The target is a metalloregulator of the ArsR/SmtB transcription factor family, from a Pseudomonadota bacterium.

Target sequence: MELITRTPAPPALEELVKALDSKLMKAFTDPARTQILKVLMLNGRADITTIAAQLPQDRSVISRHLNLMAEAGILVTEKETRHRYYTINCAAFLHEFEEIVANLKECMATCCPP

Starting antibody Fv, with VH and VL each numbered sequentially: VH: QVQLVQSGAEVKKPGSSVKVSCKASGGRISLYRISWVRQAPGQGLEWMGWIHDILESANYAQKFQGRVIITADESSNTAYMELNSLKSEDTAVYYCAKVLDPDLDKRYGLPAFAFDIWGQGTMVTVSS VL: DIVLTQTPLSLPVSLGDQASISCRSSQSLEDDDGNTFLHWYLQKPGQSPKLLIYKVSNRYSGVPDRFSGSGSGTDFTLKISRVEAEDLGVYFCSQFSSDKTYTFGAGTKLELK

In silico complex, binder last:
Amino acid sequence: MELITRTPAPPALEELVKALDSKLMKAFTDPARTQILKVLMLNGRADITTIAAQLPQDRSVISRHLNLMAEAGILVTEKETRHRYYTINCAAFLHEFEEIVANLKECMATCCPP
Amino acid sequence: QVQLVQSGAEVKKPGSSVKVSCKASGGRISLYRISWVRQAPGQGLEWMGWIHDILESANYAQKFQGRVIITADESSNTAYMELNSLKSEDTAVYYCAKVLDPDLDKRYGLPAFAFDIWGQGTMVTVSS
Amino acid sequence: DIVLTQTPLSLPVSLGDQASISCRSSQSLEDDDGNTFLHWYLQKPGQSPKLLIYKVSNRYSGVPDRFSGSGSGTDFTLKISRVEAEDLGVYFCSQFSSDKTYTFGAGTKLELK
């Protein structure tokens, strides 16, 4: 059996590959999480009742996604008296996309032929 | 300043369908939740359903489930309400209305689900 | 489903009077997050409805401060401190609930004596 050998990937390419596995990038592939992000972008912030009221999924499904997205650092919770609100963690989004752009620029000639 | 302008009055026969249009100006229809409300002559207001195109979210009142189709078309900036299998009791003025948007400048603005901008109404008459 | 009962159905007034319109729901309108989506509209003859008050007590932009809303739970009130001729018409309360149901009261006609 012949072993297949490969040239090691450049460091920037390895970082791009890892970025595709990030919790943020995975949220963009999940329809329910994408819809939650859209609600929060349009509303600025919202509680679970108003998020669920705007989307076709059941409240329990929305609640599960909100909890997982908050644990992952994609969303930030904020409590005001007895109300719990969710907002997008904009700093996390900005950081993730800045890293992707920087790594793509560094490996342009290698990753993207002319 | 958002405005909603509806298609003109229609006269229909029982069993047919009607499709009322609601064209937005001063804003993008796909970013709004657009509601449809009707009012039979001398009667009160009756909610039929709503759509939010970008959120891929639509709901219909149980009374109209299966007879109403609400859609939005981004390219024409127009929402539509189609009501099928018309009966004489469907004679009414049909309104589209935009749901009030939260105040984004004050981050603590929250959805209200009130209707702030209304179209002028479209009279649909169903008669034999 | 939630029924909104408005009283009175007709309210004769003189200009300058204070007017009070009641909206009572068949069940509490407060949701699990403390929201109450109870709204008030005015429909003048031959016109589309216009938003006056949203979420019980918030005055919509351009609505005069003689209009005020109050209430909680099942009982809600719209008050007009000094009725003007432009205030005549039919007032509707409405509610939105967590089961995604939107309903209206039957209306209260504010008219001259």

Every structure and binding outcome described here was computed, and nothing was tested by experiment.

The first mutant combined VH H52W in CDR-H2 with VH Y108W in CDR-H3, and its predicted affinity was lower than that of the starting design. H52 had only grazed the target's L42, while Y108 had rested against the target's R45 and E80. With both tryptophans in place, the complex could not be modelled reliably. Either larger ring may have been hard to accommodate. The starting design remained the template, the best design so far and the basis for the next mutant.

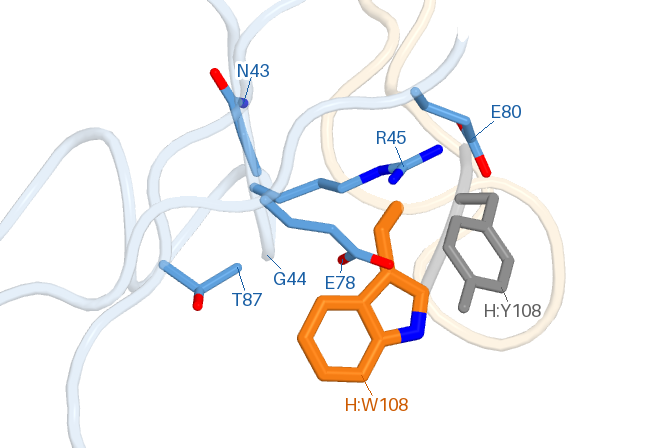
VH Y108W near target R45, E78 and E80, with the old side chain in gray, the new one in orange and the target's residues in blue. These views use one predicted model apiece and draw its polar contacts as dashes; only those that persist from model to model count as bonds in the text.

VH L110T in CDR-H3, paired with VL E30L in CDR-L1, left computed binding about level. Threonine lay against the target's T50, where leucine had touched Y85. Replacing the VL glutamate removed its salt bridge to the target's R82 and put no lasting contact in its place. That ion pair appeared dispensable, unless the threonine made up for it. Neither change was kept.

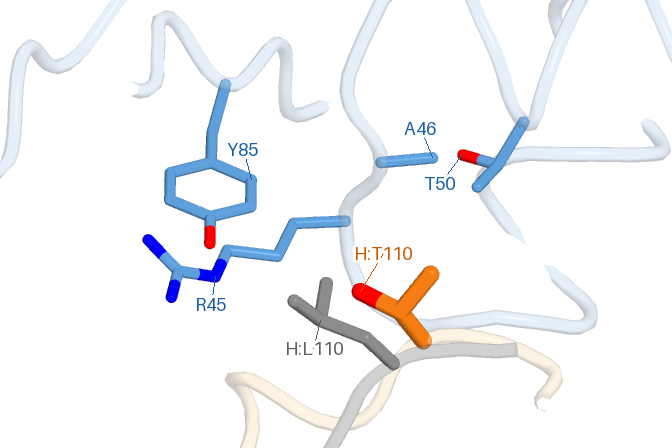
VH L110T with target R45, A46, T50 and Y85.

The mutant carrying VH R33Q in CDR-H1 and VL N35Y in CDR-L1 came out ahead in the prediction. R33 had leaned on the target's Q54 and hydrogen-bonded to its backbone, whereas glutamine made no steady contact. Tyrosine preserved the asparagine's hydrogen bond to the target's D47 and also laid its ring against D47, T49 and H83. Nearby, VL F37 reached T49. Farther off, VH E56 formed a salt bridge with the target's K38 and VL K100 bonded to the backbone of Q57, although VH I54, L110 and P111 each gave up some packing. Burying more surface while retaining a polar bond is a plausible source of the gain, but the two changes were not tested apart. Both entered the template.

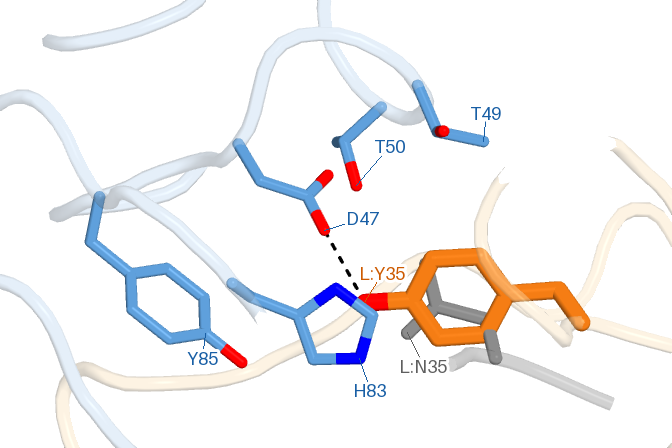
VL N35Y with target D47, T49, T50, H83 and Y85.

With VH L55I in CDR-H2, computed binding went down. The leucine had nestled among the target's K38, V39, L42 and L55, with its backbone hydrogen-bonded to Q35. Isoleucine retained that bond and the contacts with V39 and L42, but lost those with the target's K38 and L55. Since the two side chains are isomers, shape was the likely cause: branching closer to the backbone seemed to cover this greasy patch less fully. Leucine stayed.

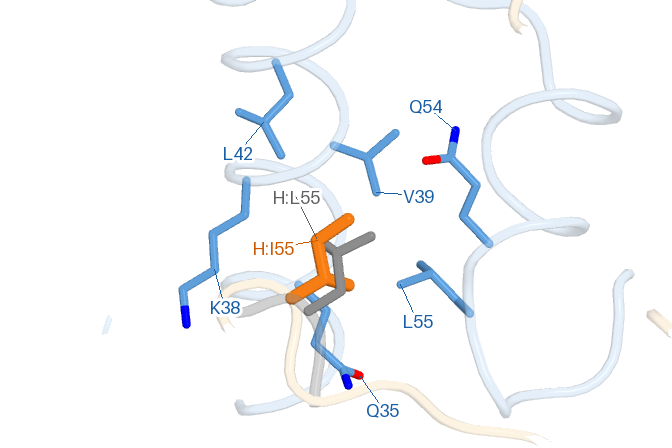
VH L55I among target Q35, K38, V39, L42, Q54 and L55.

VL D32P in CDR-L1 made no appreciable difference to predicted affinity. Neither aspartate nor proline held a steady contact with the target, and the only loss was the packing of VH P102 against the target's N43. The loop apparently tolerated a more rigid, uncharged residue here without profiting from it, and the template was unchanged.

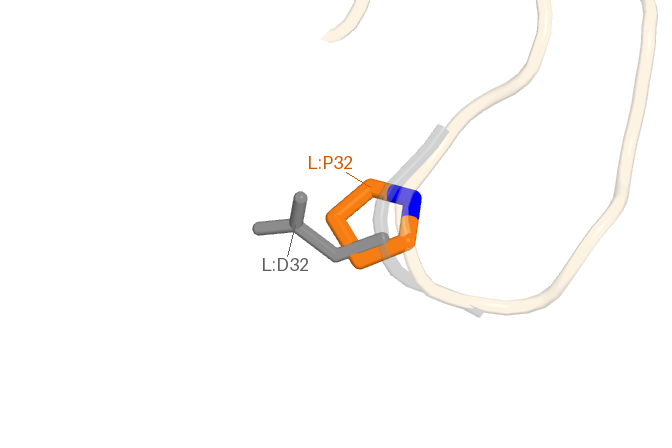
VL D32P, with no target residue close enough to be drawn.

Combining VH S57G in CDR-H2 with VL G34Q in CDR-L1 gave a lower predicted affinity. Serine had hydrogen-bonded to the backbone of the target's Q54, but glycine merely brushed Q54 and P56. The glutamine did engage the target, packing against R82 and hydrogen-bonding to it. Meanwhile VH L55 lost touch with the target's L55, and VL F37 with T49. The new contact at R82 evidently did not compensate for what was lost, and the pair was dropped.

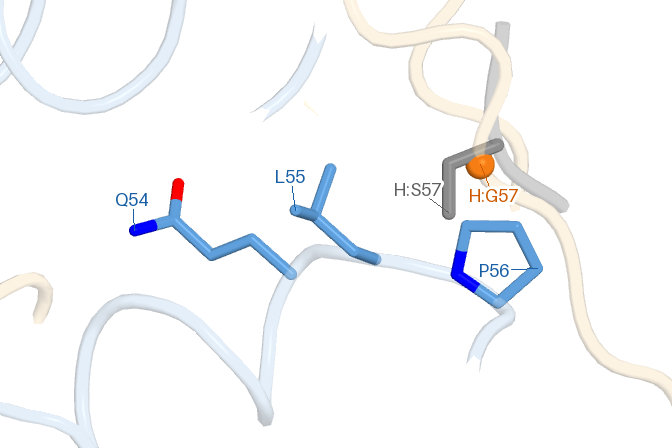
VH S57G beside target Q54, L55 and P56.

VH L55F together with VL Y35H came out behind in the prediction. Phenylalanine maintained all of the leucine's contacts and also reached the target's Q54. Histidine still hydrogen-bonded to the target's D47, but lacked the tyrosine's packing on D47, T49 and H83. VL D31 now touched T49 as VL F37 left it, and VL D33 pressed close to D47, an unfavorable meeting of negative charges. The contacts pointed toward the smaller ring at VL 35, though a cost from the bulkier phenylalanine could not be excluded. The template kept its leucine and tyrosine.

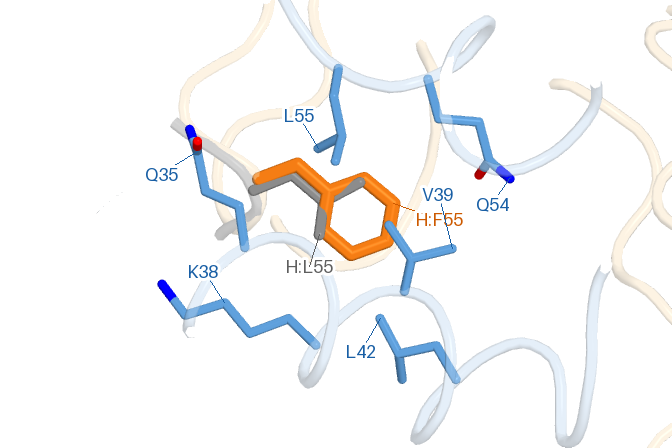
VH L55F among target Q35, K38, V39, L42, Q54 and L55.

Computed binding went up with VH L110N and VH P111R, adjacent changes in CDR-H3. Both original residues had rested on the target's T50. Asparagine made no lasting contact, but arginine lay along N43 and T50 and hydrogen-bonded to Q54. VH L55, meanwhile, slipped away from the target's L42. A long, flexible side chain with a hydrogen-bonding tip seems well suited to this polar helical face, although the asparagine may also have helped by altering the loop. The double mutant became the template.

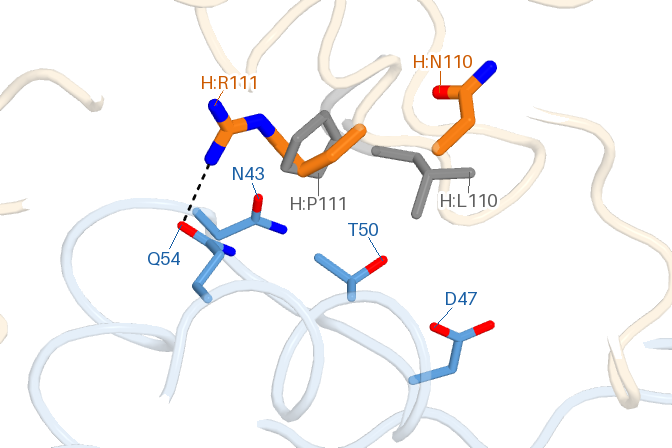
VH P111R and L110N with target N43, D47, T50 and Q54.

For VH L55Y with VL K100I in CDR-L3, predicted affinity was far lower, and no dependable binding arrangement emerged. In the template, VH L55 packed against the target's K38, V39, Q54 and L55. VL K100 touched A53 and hydrogen-bonded to the backbone of the target's A52, L55 and Q57, at the end of a helix and in the following loop. Exposed carbonyls in such a place suit a lysine's amino group, which isoleucine lacks. Tyrosine, for its part, brought bulk and a hydroxyl to a largely nonpolar site. Either could have been responsible, and both were discarded.

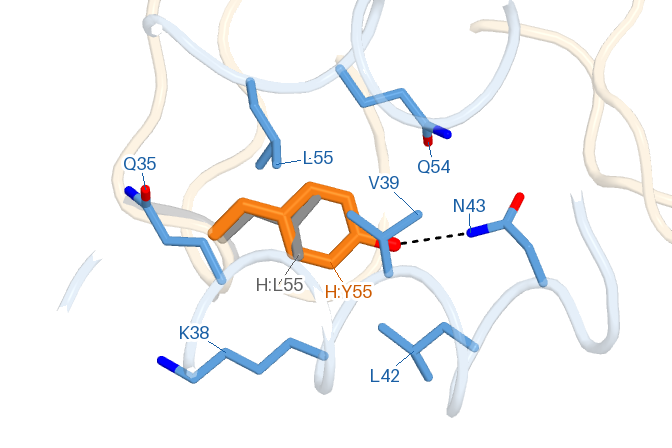
VH L55Y near target Q35, K38, V39, L42, Q54 and L55.

VH L55P with VL D33T in CDR-L1 fell far behind in the prediction, and the model found no reliable placement for the antibody. Proline has neither leucine's reach nor a backbone NH, so it could have disturbed both the packing and the bond to the target's Q35. D33 had hydrogen-bonded to the target's T49 and formed a salt bridge with R59, which uncharged threonine cannot do. The damage could not be divided between the changes, and the template stood.

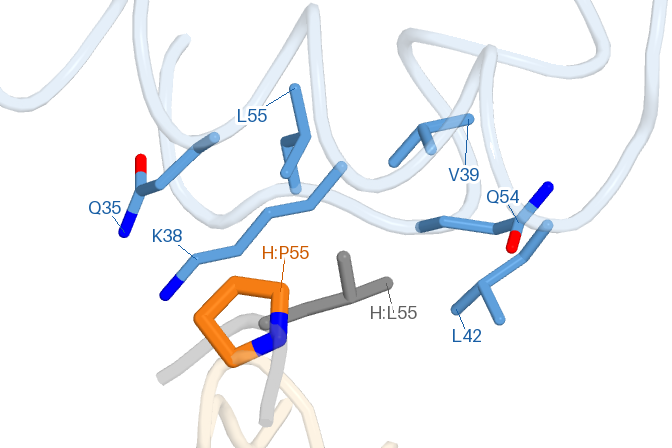
VH L55P near target Q35, K38, V39, L42, Q54 and L55.

The single change VH R111Y sent computed binding down. Tyrosine packed on the target's Q54 but reproduced neither the arginine's hydrogen bond to it nor the contacts with N43 and T50. Gains elsewhere, a salt bridge from VL E30 to the target's R82 and a hydrogen bond from VL Y35 to Y85, were not enough. Size alone did not seem to satisfy this site, and arginine was retained.

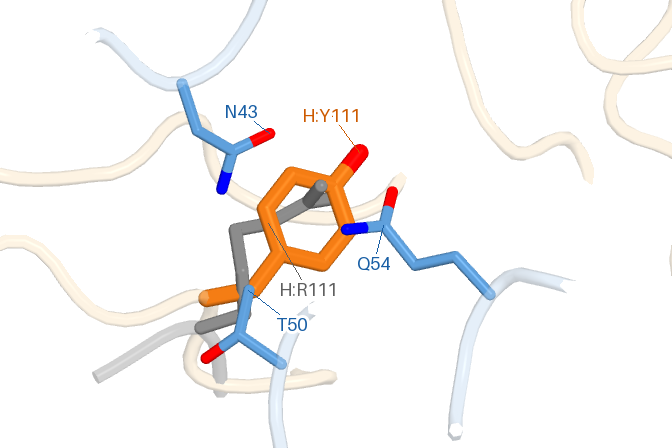
VH R111Y with target N43, T50 and Q54.

When VH S57G was made on its own, predicted affinity was much lower. The hydrogen bond to the backbone of the target's Q54 vanished again, as did the salt bridge from neighboring VH E56 to the target's K38, although VL E30 paired with R82. The serine probably helped hold CDR-H2 in position, and glycine's flexibility may have compounded the loss of the hydroxyl. This suggested that S57G had also weighed on the earlier double mutant. Serine stayed.

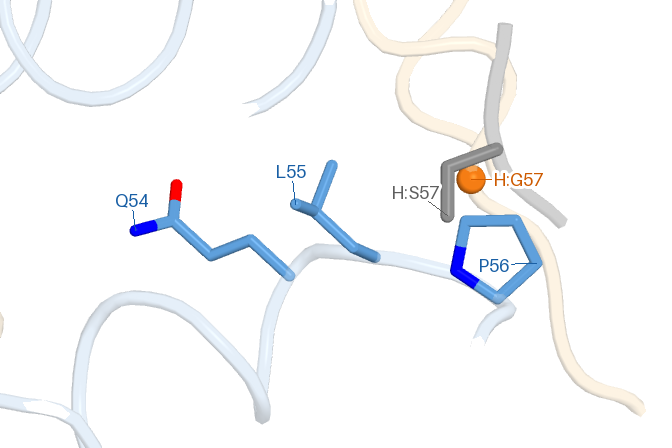
VH S57G next to target Q54, L55 and P56.

VL Y35P came out behind the template in the prediction. Proline made no steady contact, forfeiting the hydrogen bond to the target's D47 and the packing on D47, T49 and H83. The effects spread: VL D33 lost its bond to T49, VL K100 its bond to A52, and VH E56 its salt bridge to K38. The tyrosine was kept, as it seemed to support the wider interface, though proline may also have distorted the loop.

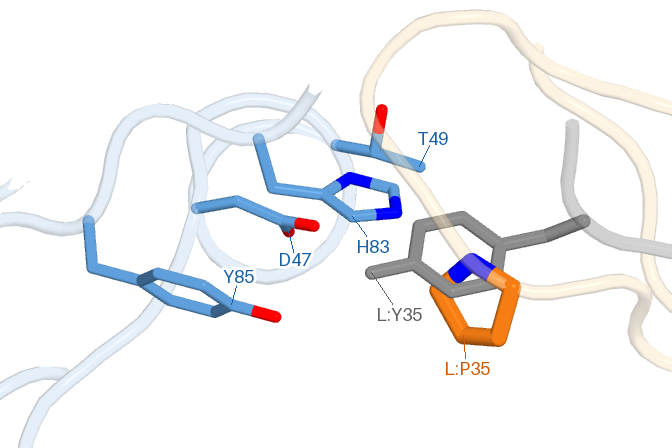
VL Y35P with target D47, T49, H83 and Y85.

With VL D32R and VL G34A, computed binding was essentially unchanged. The new arginine touched the target's R59, where aspartate had made no lasting contact, but in doing so brought positive charges together. Alanine settled against the target's R82, which glycine had only skimmed. Added packing and repulsion may have cancelled, or both may have mattered little. Neither change was carried forward.

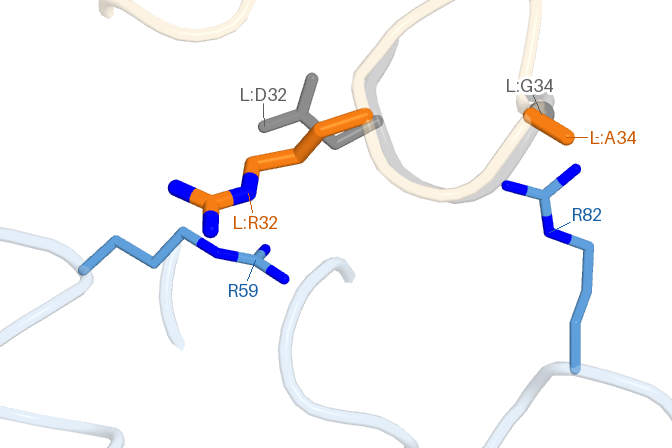
VL D32R and G34A with target R59 and R82.

VH R107K in CDR-H3 gave a higher predicted affinity. Arginine had made only glancing contact with the target's R45 and E80. Lysine packed along R45, hydrogen-bonded to it through the backbone and formed a salt bridge with E78. Its neighbor VH Y108 gained a hydrogen bond to E78 and packing on E78 and E80. The slimmer side chain apparently let the loop settle onto the target's strand, outweighing the nearby positive charge of R45. This change joined the template.

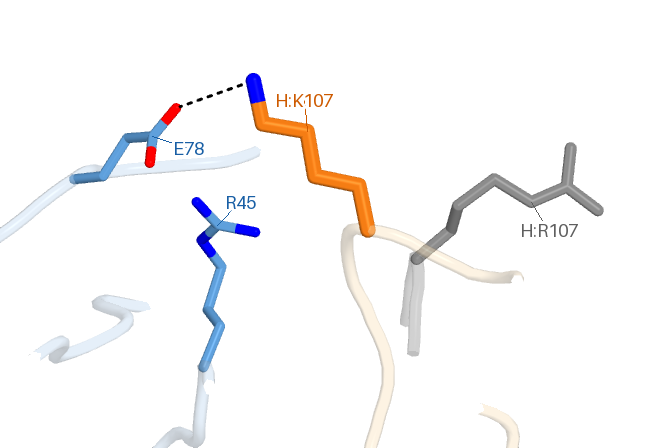
VH R107K with target R45 and E78, the old binder superimposed on the new pose.

That mutant was the best design overall, carrying VH R33Q, R107K, L110N and P111R and VL N35Y. Its interface was modelled with confidence, and its predicted affinity was far higher than that of the starting design.

Final sequence: VH: QVQLVQSGAEVKKPGSSVKVSCKASGGRISLYQISWVRQAPGQGLEWMGWIHDILESANYAQKFQGRVIITADESSNTAYMELNSLKSEDTAVYYCAKVLDPDLDKKYGNRAFAFDIWGQGTMVTVSS VL: DIVLTQTPLSLPVSLGDQASISCRSSQSLEDDDGYTFLHWYLQKPGQSPKLLIYKVSNRYSGVPDRFSGSGSGTDFTLKISRVEAEDLGVYFCSQFSSDKTYTFGAGTKLELK

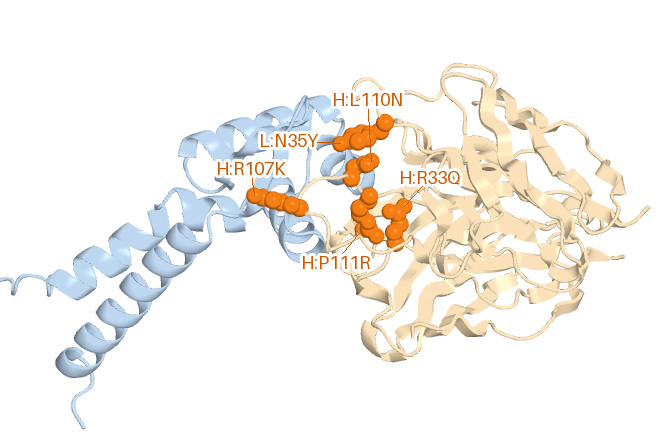
The whole final complex, with the target in pale blue, the binder in pale orange and the side chains that differ from the start as orange spheres.

Against the target's helices, the predictions favored leucine at VH 55 to cover K38, V39 and L55, serine at VH 57 to bond to the backbone of Q54, and a long hydrogen-bond donor, arginine, at VH 111 to span T50 and Q54. Toward the strands, they favored lysine at VH 107 to pair with E78, with VH Y108 alongside, and tyrosine at VL 35 to bond to D47 while covering T49 and H83. An acid at VL 33 facing R59 and a lysine at VL 100 facing backbone carbonyls also looked worth preserving, though each was changed only together with VH L55.

The changes to avoid were isoleucine at VH 55, glycine at VH 57, tyrosine at VH 111 and proline at VL 35. Aromatics or proline at VH 55, histidine at VL 35 and tryptophans at VH 52 and 108 were suspect, but only on the evidence of double mutants. Extra contacts with the target's R82 brought no evident benefit. Overall, the predictions favored side chains that joined close packing to a well-placed polar bond.